# Side-chain replacements in a minibinder against protein-L-isoaspartate carboxylmethyltransferase

The target is protein-L-isoaspartate carboxylmethyltransferase from Microbacteriaceae.

Target sequence: MPFRSKDTLQAWLAEFDASGAAGGGVAFVAEQDPVDGVDSGLVIFPLANATTSVYLAPRAVGEPDWRVTFEAQPEVTELSPEAVYELSSELMHAADLCAFLQRKSVEHMAQLAADAQN

Starting binder: MKTREEIARILRRAIKSGKPANGFAFLERAKNDEKALEYGVERLERLQRENPEAFERIIAELQ

Structure prediction before any mutation:
């Protein structure tokens, strides 16, 4: 049974969205290349106020710790002050989602370890 | 000016050949995910409107 299957991540994301957290409904789980096999961990977080690609993923396969990755930016981004305020809100929401996915991953690992002992 | 379909075709070929440009590396991890591809295409369409010079540079890197 995969540690963090796509279905598991979709359920966690749905839980986050249902909680009414700001930024809910914007992110989506991407199906990762099956080479990793037993662990999935790619959540795309579109930014409305920047062209930078942002995604959330575990530090490594099997790790409960998640990171927000900012890809290399191909061009200079110029934003009005208002757009910068909105971008900061988007980044805070990405951090909240990342922290949530990390908590769910830690809880899930603990449950899997408990199940394996029984 | 390239159409959405032309952009998608270019992006799919780049993914298959292992050549996504900077800013699109997430697609190497999600080669078969249509929603991730659509997002990549939308970003390129926006770039074409807002910075055509950068768009052409990135399109050249993808080919």
């Amino acid at each position: 049974m995969p540690f963090r299957s796509k279905d598991t991540l979709q359920a966690w994301l749905a839980e986050f969205d249902a909680s009414g957290a700001a930024g809910g409904g914007v992110a989506f789980v991407a199906e990762q290349d099956p080479v990793d096999g037993v662990d999935s961990g790619l959540v795309i977080f579109p930014l409305a106020n920047a062209t930078t690609s942002v995604y959330l993923a575990p530090r490594a396969v099997g790790e409960p710790d998640w990171r927000v990755t900012f890809e290399a930016q191909p061009e200079v981004t110029e934003l009005s002050p208002e757009a910068v305020y909105e971008l900061s809100s988007e980044l805070m929401h990405a951090a909240d989602l990342c922290a949530f996915l990390q908590r769910k991953s830690v809880e899930h690992m603990a449950q899997l370890a408990a199940d394996a002992q029984n | 000016m390239k159409t959405r379909e032309e952009i998608a075709r270019i992006l799919r070929r780049a993914i298959k050949s292992g050549k996504p440009a900077n800013g699109f590396a997430f697609l190497e991890r999600a080669k078969n995910d249509e929603k991730a591809l659509e997002y990549g295409v939308e970003r390129l369409e926006r770039l074409q409107r807002e910075n055509p010079e950068a768009f052409e540079r990135i399109i050249a890197e993808l080919q």

Nothing here is measured in a laboratory: structures and binding outcomes alike are computed predictions.

## R29->S and D33->F

Q: Can you tell me whether R29->S and D33->F in the binder damage the interface?

A: Yes, predicted binding suffers greatly. Binder R29, in helix 2, hydrogen-bonds to target Q32 and the G41 backbone, while the binder's loop residue D33 forms a salt bridge with target K6. Serine lacks the reach and phenylalanine the charge, so either could explain why no reliable bound structure emerges. We keep the starting design.

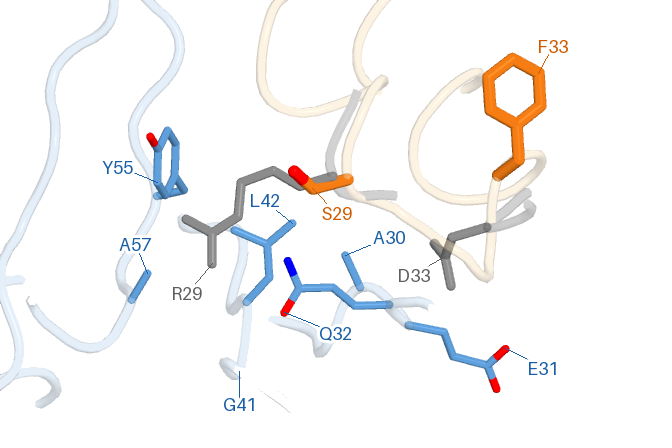
R29->S and D33->F near target E31, Q32 and L42, with old side chains gray, new ones orange and target residues blue. Only one of the repeated predictions is pictured each time, with dashes for its possible hydrogen bonds; the text follows the consensus of the predictions, so the two can differ.

## F24->Q, F26->Y and Y39->K

Q: How would you characterise binding after F24->Q, F26->Y and Y39->K?

A: Severely impaired in the prediction, with no dependable placement. Binder F24, in a loop, bonds to target E71 through its backbone. Binder F26 (helix 2) and Y39 (helix 3) both lie against target I44, so an added hydroxyl or charge may suit that nonpolar surface poorly.

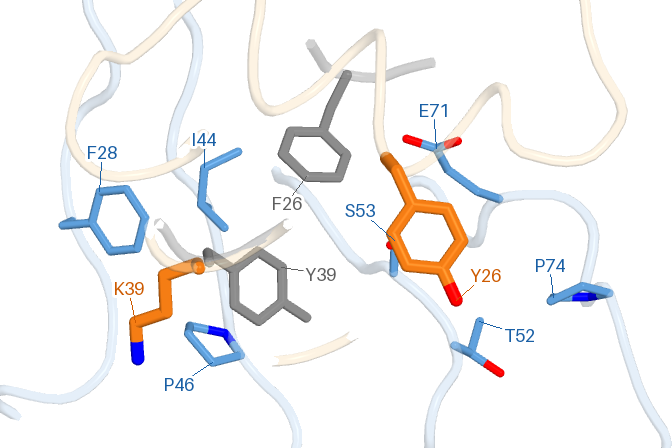
F26->Y and Y39->K overlaid on the earlier pose, near target I44, P46 and S53.

## N22->T, K35->E and L37->F

Q: Which way does affinity move with N22->T, K35->E and L37->F?

A: Upward, as modelled. The binder's loop residue N22 rests on target A72; threonine also meets Q73 and P74, perhaps helped by its methyl group. In binder helix 3, position 35 touches target F28 with either charge, and position 37 has no lasting contact before or after. No replacement earns sole credit, and all three carry forward into the best design so far.

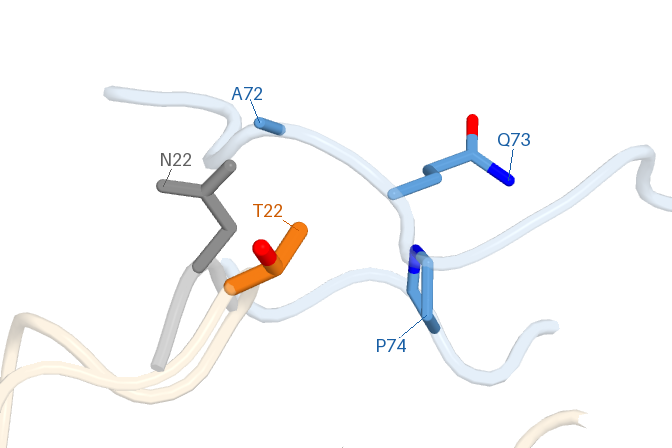
N22->T beside target A72, Q73 and P74.

## G23->H, D33->K and R46->V

Q: Do G23->H, D33->K and R46->V harm the interface?

A: Yes, binding is expected to suffer, and the binder shifts. Its loop residue G23 makes backbone hydrogen bonds with target S53 and A72; histidine bonds to the target's A50 backbone instead, possibly because it cannot fit where glycine does. Binder K33 loses the salt bridge to target K6, and V46, in helix 3, loses arginine's hold on target A48 and T51. We discard this candidate.

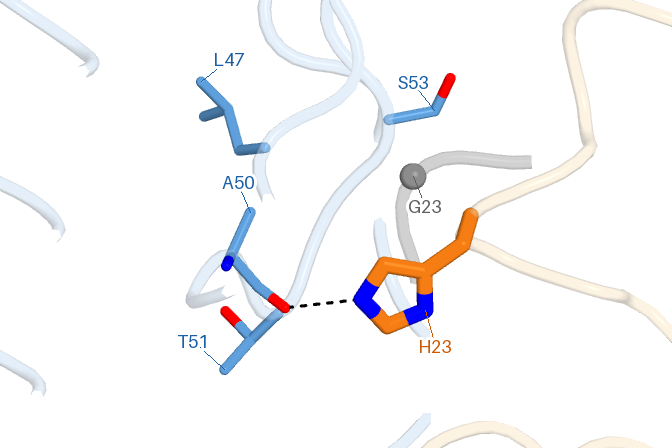
G23->H near target A50 and S53, with the old binder overlaid on the new pose.

## A25->P, K31->P and I58->L

Q: What is the binding outcome of A25->P, K31->P and I58->L?

A: Predicted binding is badly impaired. The backbone of binder A25, in helix 2, hydrogen-bonds to target E71; proline has no amide hydrogen and merely leans against it. The binder's loop position 31 gives up its backbone bond to target D33, and position 58, in helix 4, leaves target P74. Each loss may contribute.

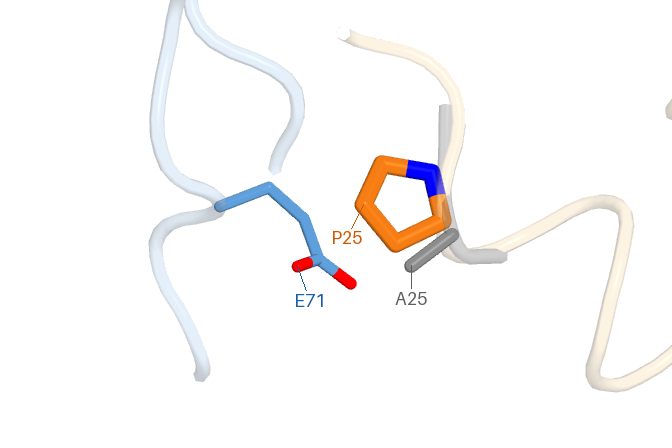
A25->P beside target E71.

## T22->I and F26->K

Q: Where does affinity go with T22->I and F26->K?

A: Sharply downward in the prediction, leaving the binder's position uncertain. Isoleucine removes a hydroxyl from the binder loop beside target A72. Lysine replaces the ring resting on target I44, S53 and Y55, and burying a charge there is plausibly costly.

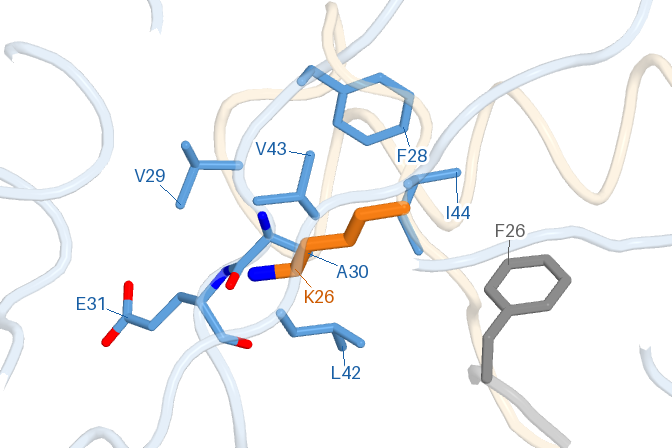
F26->K overlaid on the earlier pose, with target F28, L42 and I44.

## E35->D and R46->K

Q: Would you say E35->D and R46->K damage the interface?

A: Yes, computed binding suffers heavily, and no trustworthy complex forms. In helix 3, binder E35 touches target F28, while R46 reaches the target's A48 backbone and T51. Both replacements preserve charge but shorten the side chain, suggesting that charge alone is not enough.

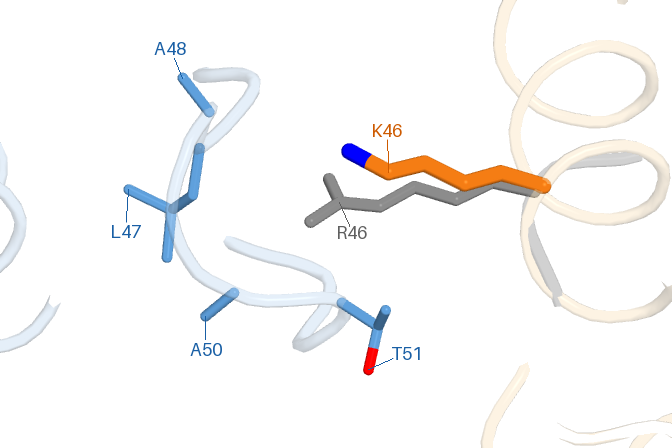
R46->K overlaid on the earlier pose, near target A48, A50 and T51.

## F26->K, R29->S and N32->R

Q: How does binding fare with F26->K, R29->S and N32->R?

A: It is predicted to be far weaker, with no settled arrangement. Binder F26 and R29 together cover target L42, I44 and Y55, and lysine and serine probably cover them poorly. The binder's loop residue N32 only grazes target D33, so its role is unclear.

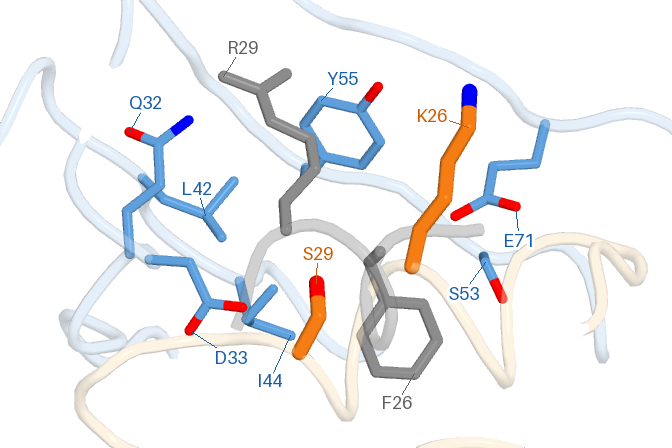
R29->S and F26->K overlaid on the earlier pose, near target L42, I44 and Y55.

## F24->R, R29->L and A30->K

Q: In which direction do F24->R, R29->L and A30->K move affinity?

A: Steeply downward, as computed, and the new contacts cannot be trusted. Leucine cannot reproduce binder R29's hydrogen bond to target Y55. The binder's loop residue A30 skims target residues 30 to 33, where lysine may be crowded. Binder F24 bonds through its backbone, so that contact says little about arginine's effect.

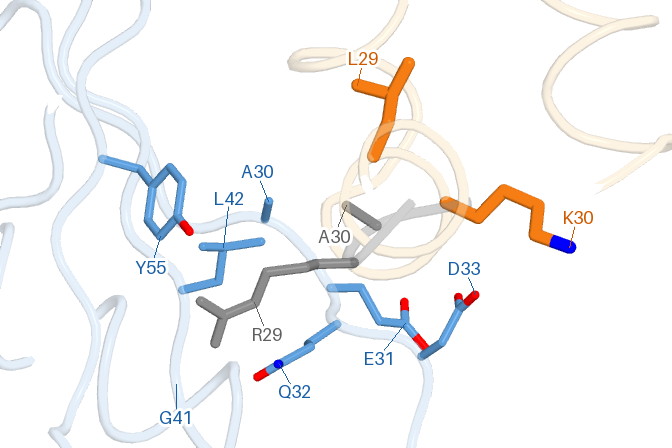
R29->L and A30->K overlaid on the earlier pose, near target Q32, D33, L42 and Y55.

## N32->Y and R43->Y

Q: Is the interface harmed by N32->Y and R43->Y?

A: Yes, modelled binding deteriorates greatly, without a convincing fit. Binder R43, in helix 3, hydrogen-bonds to target S53 and the T51 backbone. Tyrosine probably cannot match arginine's spread of donors, although the added bulk at binder position 32 may also matter.

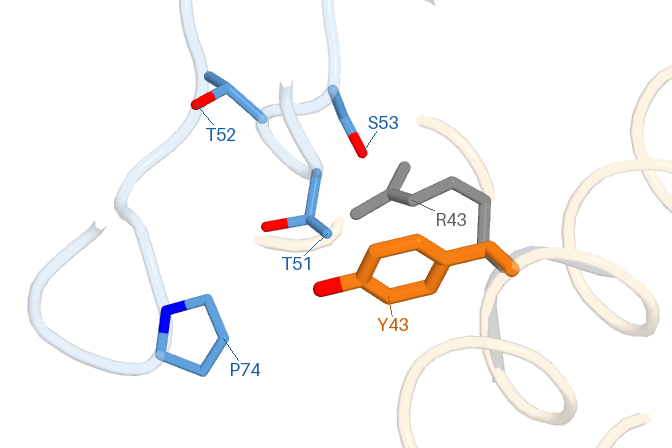
R43->Y overlaid on the earlier pose, near target T51, T52 and S53.

## N32->Y and R57->K

Q: How would you describe binding with N32->Y and R57->K?

A: Greatly impaired, by prediction, with the binder's placement in doubt. Binder R57, in helix 4, bonds to the target's P74 backbone and pairs with E75; lysine may struggle to do both. Yet this candidate shares N32->Y with the previous one, so that loop replacement remains a suspect.

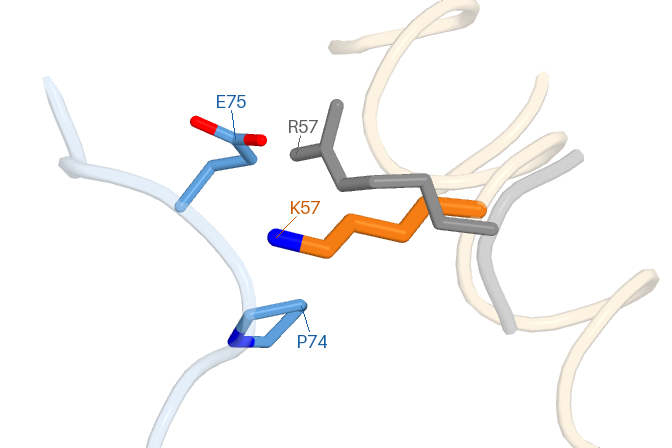
R57->K beside target P74 and E75.

## T22->H, G23->I and N51->H

Q: Does affinity rise or fall with T22->H, G23->I and N51->H?

A: Predicted affinity falls a long way, and no clear binding mode remains. Binder T22 and G23 lie close against the target loop around A72, where larger side chains may force the backbones apart. Replacing binder N51, in another loop, also risks its hydrogen bond to target E75.

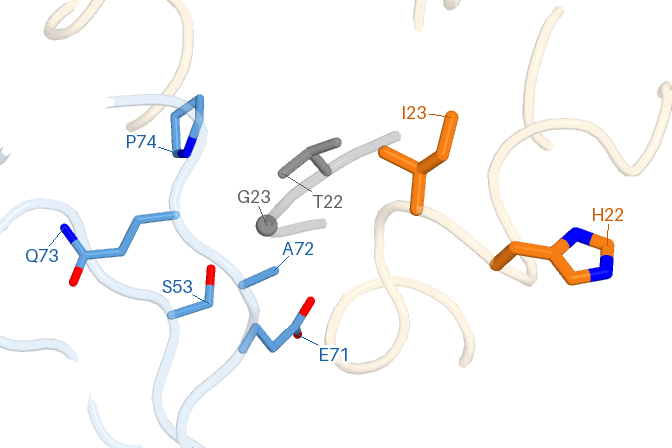
T22->H and G23->I overlaid on the earlier pose, near target S53, A72 and P74.

## A36->V and R46->F

Q: Can you tell me whether A36->V and R46->F damage the interface?

A: No, binding is expected to benefit greatly. Both sit in binder helix 3. Valine rests on target A30, which alanine only brushes. Phenylalanine gives up arginine's bond to the target's A48 backbone and lies against A50 and T51. Meanwhile, binder R43 leaves target S53 and gains bonds to the backbones of L47, A50 and T52.

Better nonpolar packing and this rearrangement may both help. The pair carries forward into the best design so far.

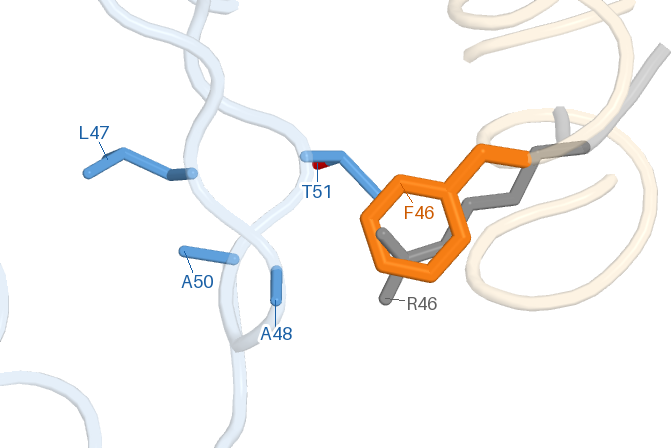
R46->F near target L47, A48, A50 and T51.

## T22->I and A54->Y

Q: What becomes of binding with T22->I and A54->Y?

A: It is predicted to weaken greatly. Binder I22 keeps threonine's partners, and Y54, in helix 4, adds target Q73 to alanine's contacts with P74 and E75. However, binder E50, R57 and I58 lose their packing against the target. Tyrosine may wedge these neighbours away, but the contacts do not fully explain so large a drop.

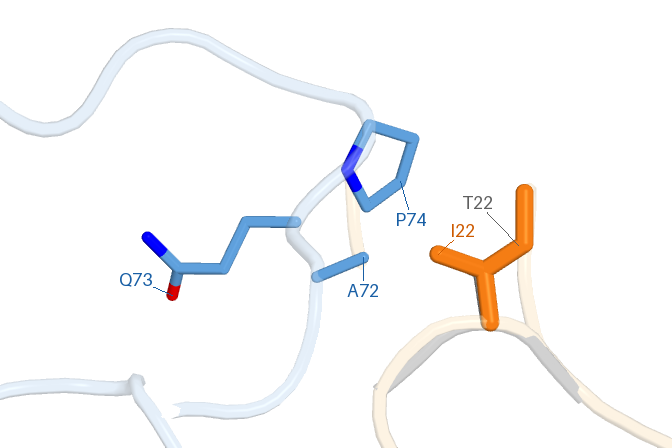
T22->I beside target A72, Q73 and P74.

## A25->R, F46->R and I58->V

Q: Which way do A25->R, F46->R and I58->V take affinity?

A: Far downward, as modelled. Binder positions 25 and 58 keep their contacts with target E71 and P74, respectively. With arginine back at 46, binder R43 returns to target S53 and loses its newer backbone bonds. This suggests that F46 helps position R43, though the other replacements may share the cost.

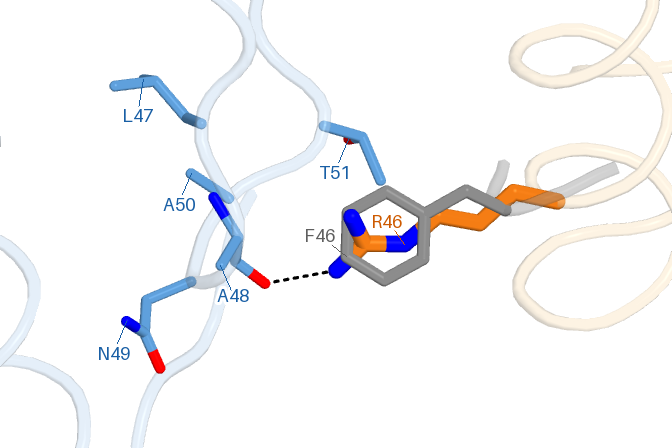
F46->R near target A48, A50 and T51.

## F24->R, F26->I and R57->I

Q: Do F24->R, F26->I and R57->I hurt the interface?

A: Yes, predicted binding suffers severely, with no credible bound position. Binder F24 now hardly meets target E71. Isoleucine at 26 stays nonpolar but lacks the flat ring that lies on target I44 and Y55, and at 57 it cannot form the salt bridge to target E75. Either loss could matter, and we discard the candidate.

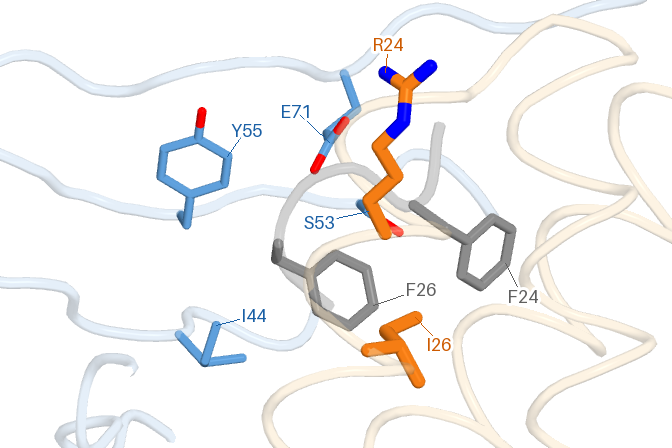
F26->I and F24->R overlaid on the earlier pose, near target I44, Y55 and E71.

## What the target wants from a binder

The best design overall combines N22->T, K35->E, A36->V, L37->F and R46->F. Its interface is confidently modelled, and it is predicted to bind far better than the start.

Final binder: MKTREEIARILRRAIKSGKPATGFAFLERAKNDEEVFEYGVERLEFLQRENPEAFERIIAELQ

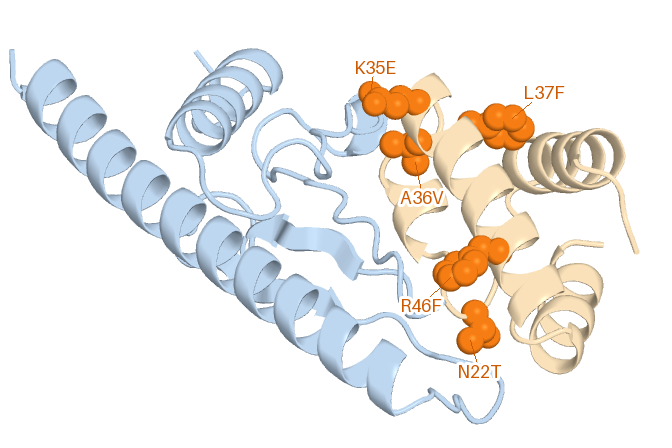
The whole final complex, with the target pale blue, the binder pale orange and side chains that differ from the start as orange spheres.

Because the replacements come in groups, preferences at single positions are inferences. The predictions favor aromatic rings at binder positions 26 and 39 over the surface around target I44, with valine at 36 against target A30. They also favor phenylalanine at binder position 46 beside arginine at 43, which bonds to the backbone of the target loop from L47 to T52.

Around these, the favored binder keeps a compact T22 and G23, a free backbone amide at 25 for target E71, and arginine at 29 along target L42 and Y55. It retains aspartate at 33 for the target's E31 backbone and arginine at 57 for target E75.

The predictions argue against lysine in place of the interface rings, proline where the backbone donates a hydrogen bond, and extra bulk at binder positions 23, 30, 32 and 54. Even replacements that preserve charge deserve caution when they shorten a side chain's reach.